Fitting a nanobody to an S1 motif domain-containing protein

An aspartate sits in a loop of the target, an S1 motif domain-containing protein from a Planctomycetota bacterium, where all three complementarity-determining regions (CDRs) of a 118-residue nanobody meet it. All structures and binding outcomes here are computed predictions, with no experiment behind them.

Target sequence: MSCDWLKPYIGCVVVCDLDEFYLVIGTLTDVSDLHLAFVDADLHDHREANSTKEVYVMETRKIGVRVNRARLAIPLHRLVGISRMDEVVA

Starting binder: ELQLVESGGGLVQAGGSLTVSCAASGRTLSTFVNGWSRQAPGKERELVAVISVTGVTLYADTVKGRFTISRDNAKNTLYLQMNSLKPEDTAMYYCAARSLGPDFKTYWGQGTQVTVSG

That aspartate is the target's D40, touched by the binder's V33 in CDR1, V53 in CDR2 and L100 in CDR3. CDR2 also lies against the target's strand residues T29, V39 and R71, while F104 in CDR3 reaches its helices. Each step makes one replacement in the best design so far.

Given S99Y in CDR3, the variant is expected to fall short of the starting design in binding. The serine only grazes the target's V13, and with tyrosine the binder cannot be placed reliably. The ring may lack room, but the contacts do not establish this. S99 stays.

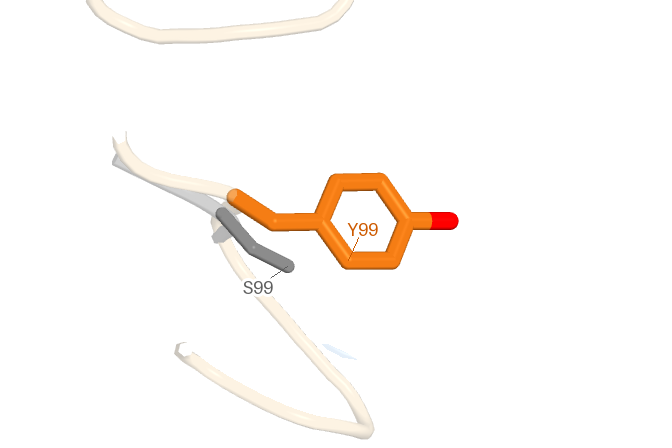
S99Y, with the old side chain gray and the new one orange; target residues, blue in the close-ups, are too distant to appear here. Each close-up shows one of several predicted models, with close polar atoms joined by dashes; the description keeps to bonds found in a majority of the models.

V53T in CDR2 is predicted to make the binder hold the target better, and it is carried forward. Valine packs against the target's D40 and hydrogen-bonds to it through the backbone. Threonine keeps both contacts and adds a side-chain hydrogen bond. The likely benefit is a hydroxyl offered to the carboxylate with almost no change in shape.

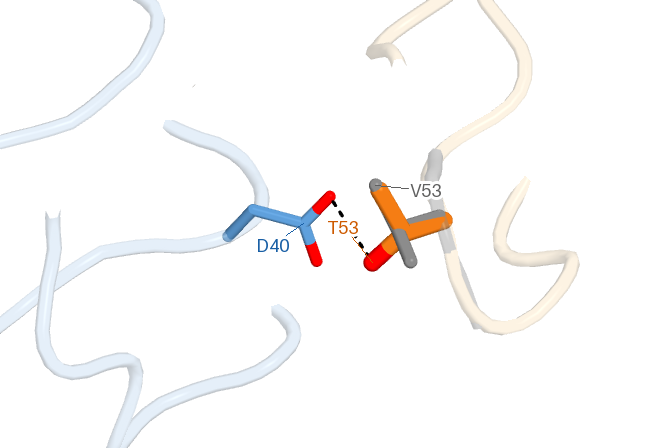
V53T beside the target's D40.

For R98I in CDR3, the computed verdict is improved binding, and isoleucine is kept. Arginine rests against the target's G11 and hydrogen-bonds to its backbone. Isoleucine gives up that bond but packs against both G11 and T27. Elsewhere, the binder's V33 gains contact with the target's V39, while its F104 loses contact with G64, V65 and D86. A compact nonpolar side chain seems to suit this strand surface better than a long, charged one.

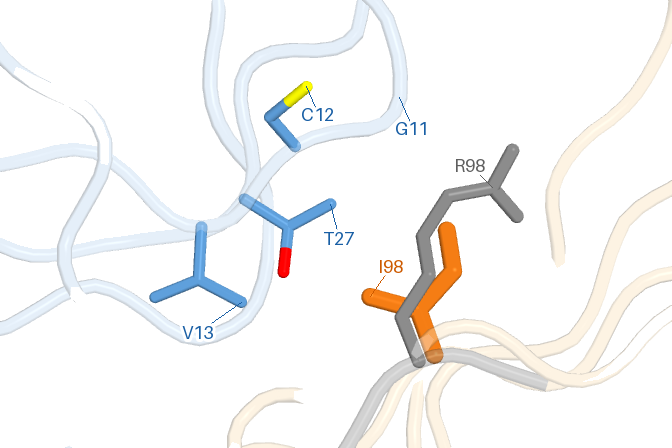
R98I with the target's G11, C12, V13 and T27.

The model says T53Y weakens the interface, so threonine remains. Tyrosine keeps the backbone bond and packing with the target's D40 and reaches V67, but the side-chain hydrogen bond disappears. The binder also gains contacts from F104 to the target's D86 and from T106 to the backbone of G11. These additions apparently do not repay the loss of a well-placed hydroxyl.

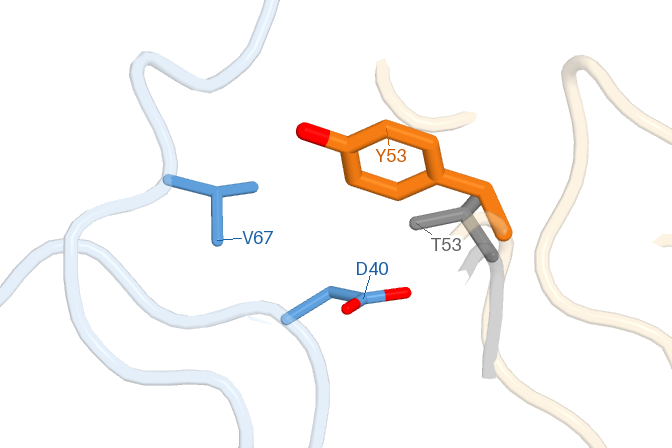
T53Y with the target's D40 and V67.

If the binder takes on L100W in CDR3, its engagement will likely be greatly impaired. Leucine packs against the target's D40 and V65, and its backbone hydrogen-bonds with that of V65. Tryptophan keeps the packing and adds V67, but the backbone bond is lost. The binder's T53 also stops packing against D40, although its T106 gains a bond to G11. The bulky ring probably pushes the paired backbones apart, and L100 is retained.

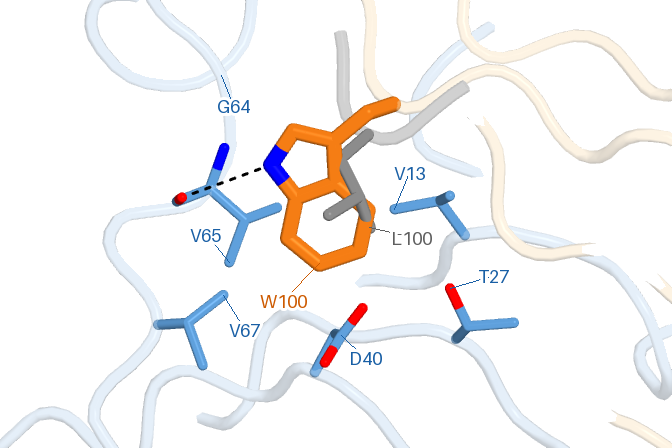
L100W among the target's V13, T27, D40, G64, V65 and V67.

With L58Q in CDR2, binding is expected to fall far below that of the best design so far. Leucine lies against the target's T29, V39 and R71, whereas the glutamine variant yields no dependable complex and is dropped. A polar amide may be poorly suited to the methyl and methylene groups that these residues offer.

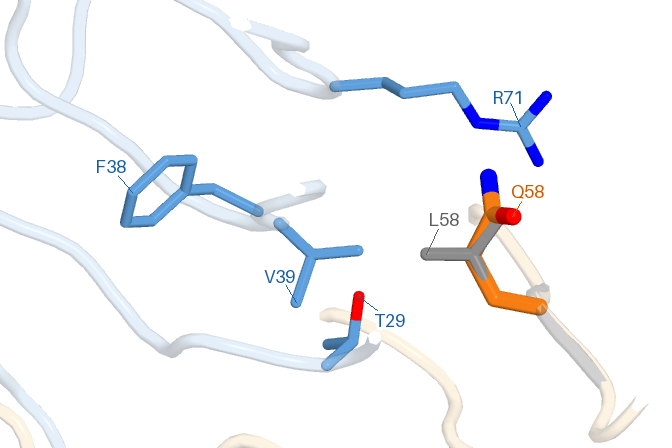
L58Q laid onto the earlier design's pose, with the target's T29, F38, V39 and R71.

S99G is predicted to make no real difference to binding. Glycine, like serine, just brushes the target's V13, and the binder's F104 regains contact with the target's V65. The serine hydroxyl therefore seems to contribute little, but with no advantage in removing it, S99 stays.

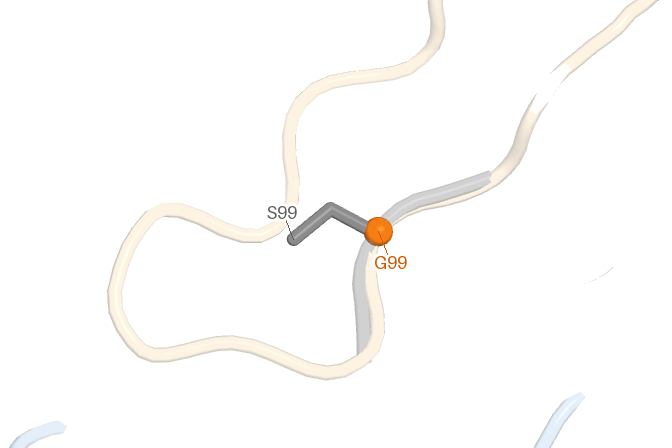
S99G, with no target residue near enough to be drawn.

The computed verdict on T106D in CDR3 is much worse binding. Threonine makes only glancing contact with the target's G11, and the aspartate variant has no trustworthy placement. A carboxylate might be unwelcome near a backbone carbonyl, though so slight a contact leaves the cause uncertain. T106 is kept.

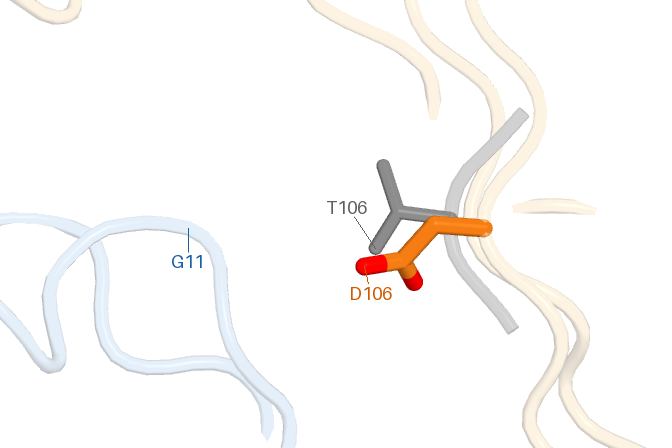
T106D laid onto the earlier design's pose, near the target's G11.

According to the model, V33T in CDR1 weakens the interface severely. Valine nestles against the target's T27, V39 and D40, and with threonine no convincing bound arrangement emerges. The two side chains are nearly the same size, which points to the cost of burying a hydroxyl without a suitable partner. The same exchange that was favored at position 53 is rejected here, although both positions touch D40.

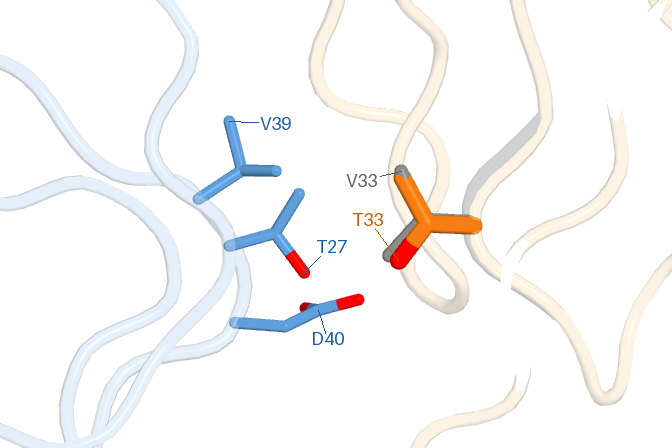
V33T overlaid on the earlier design's pose, with the target's T27, V39 and D40.

If the binder takes on L58V, its engagement is predicted to be enhanced, and valine joins the best design so far. Where leucine packs against the target's T29, V39 and R71, valine only skims them, so the contacts do not explain the gain. Unlike glutamine, valine keeps the position nonpolar, and its shorter, branched shape may favor the local backbone or ease crowding.

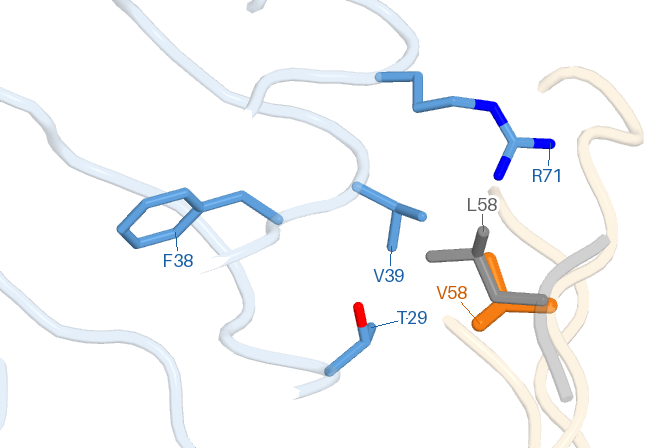
L58V with the target's T29, F38, V39 and R71.

Given S52W in CDR2, the variant is expected to bind far less well than the best design so far. Serine fits against the target's V39, but the tryptophan variant cannot be positioned with confidence and is set aside. A space that suits serine probably cannot accept a double ring.

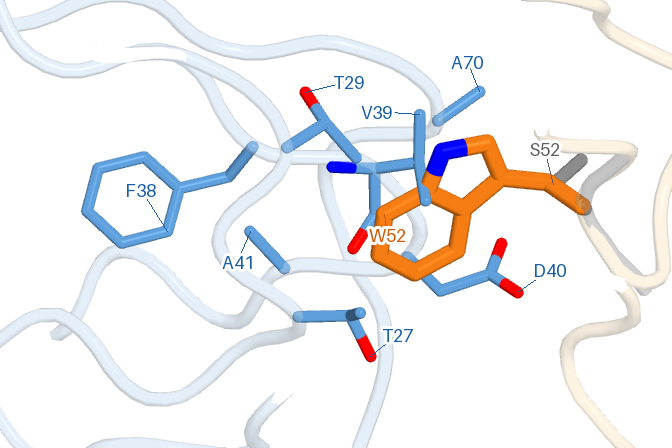
S52W laid onto the earlier design's pose, with target residues including T29, F38, V39 and D40.

S52R is predicted to make the binder much worse at holding the target. Again, a complex with serine against the target's V39 gives way to an uncertain one. Arginine could in principle pair with the nearby D40, but its resemblance to tryptophan in outcome suggests that size is the obstacle. S52 remains.

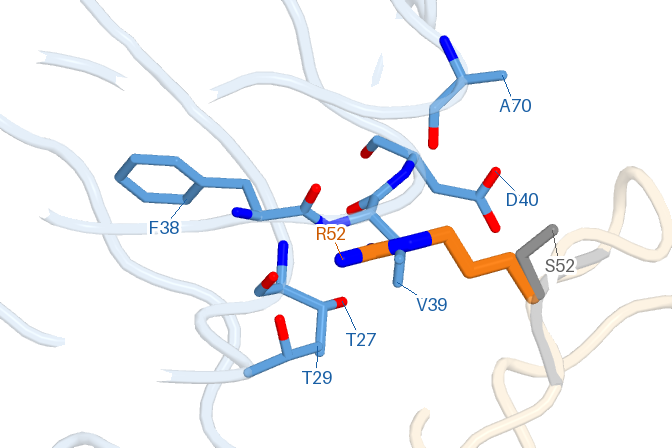
S52R laid onto the earlier design's pose, with target residues including T27, V39, D40 and A70.

For T53N, the verdict is a drop in predicted binding. Asparagine preserves the backbone hydrogen bond to the target's D40 but loses threonine's side-chain bond and packing. Polarity alone appears insufficient, since the donor must also lie at the proper distance and angle. Threonine stays.

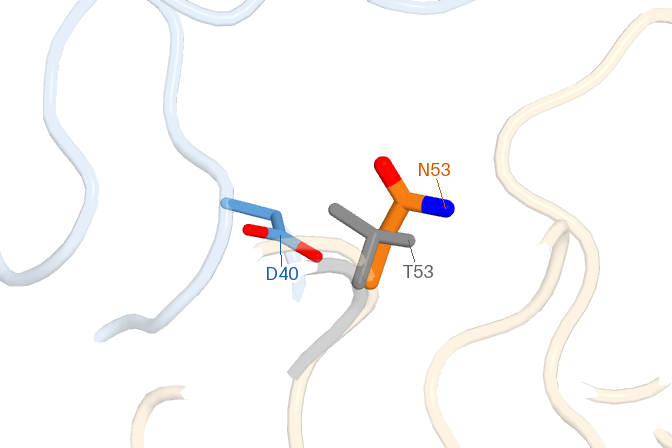
T53N beside the target's D40.

The model says V56A in CDR2 leaves the interface about as strong as before. Valine lightly touches the target's V39, A70 and R71, while alanine settles against R71. The extra methyl groups seem dispensable, but the replacement brings no gain and is not adopted.

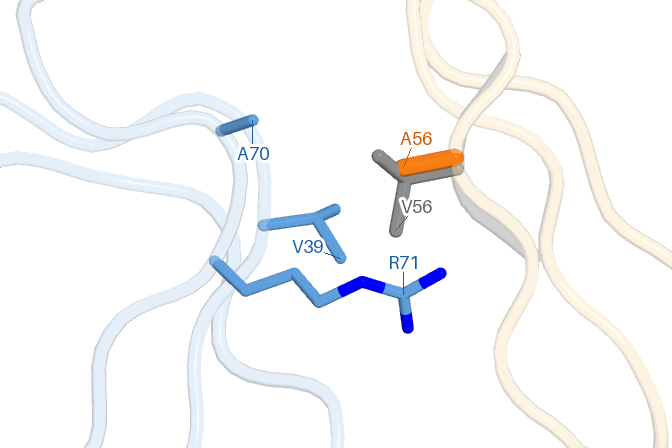
V56A with the target's V39, A70 and R71.

If the binder takes on V33T now that it carries V58, its engagement is again predicted to be badly impaired. Valine packs against the target's T27, V39 and D40 as before, and threonine again leaves the complex unresolved. The repeat supports the inference that this spot needs a nonpolar side chain, and V33 is retained.

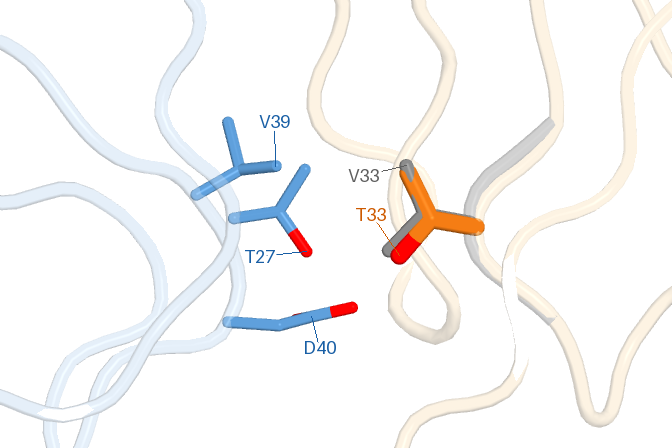
V33T superimposed on the earlier design's pose, beside the target's T27, V39 and D40.

Given T57E in CDR2, the variant is expected to roughly equal the best design so far in binding. Both residues hydrogen-bond to the target's R71 through their backbone, which probably explains the tolerance. No salt bridge appears between the glutamate and that arginine, and T57 stays.

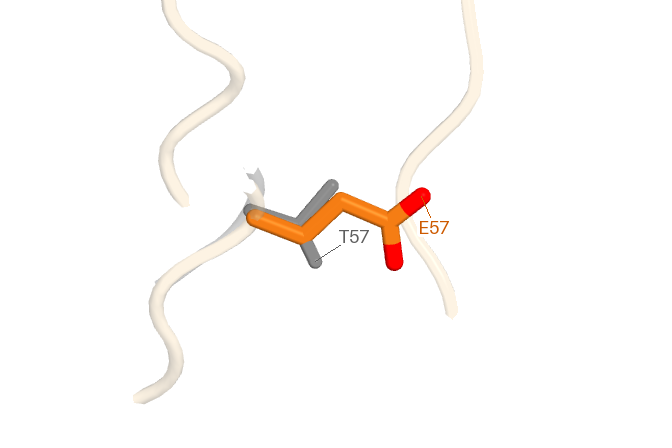
T57E, with no target residue close enough to be shown.

The best design overall carries V53T, R98I and L58V. Its interface is modelled with confidence, and its predicted binding is far better than that of the start.

Final binder: ELQLVESGGGLVQAGGSLTVSCAASGRTLSTFVNGWSRQAPGKERELVAVISTTGVTVYADTVKGRFTISRDNAKNTLYLQMNSLKPEDTAMYYCAAISLGPDFKTYWGQGTQVTVSG

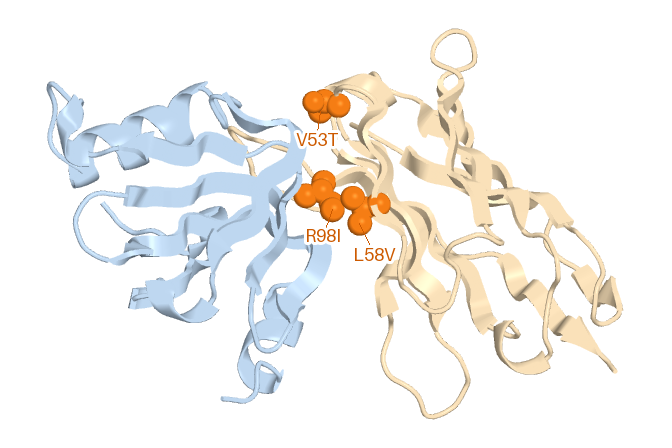
The whole final complex, with the target pale blue, the binder pale orange and the side chains that differ from the start as orange spheres.

The predictions favor a binder that surrounds the target's D40 with modest, closely fitting side chains: threonine at 53 to hydrogen-bond to it, nonpolar valine at 33, and leucine at 100, whose backbone pairs with the target's V65. They also favor a small residue at 52 against the target's V39, isoleucine at 98 against its G11, and valine at 58. The binder's F104 covers the target's V13, T60, R61, V65 and M85, and its L47 and V50 meet I10 and T29, although none of these three binder positions was varied.

Binder positions 56, 57 and 99 tolerate alanine, glutamate and glycine respectively, without predicted benefit. The predictions argue against bulk at 52, 99 and 100, polar replacements at 33 and 58, aspartate at 106, and giving up the side-chain hydrogen bond from 53 to the target's D40.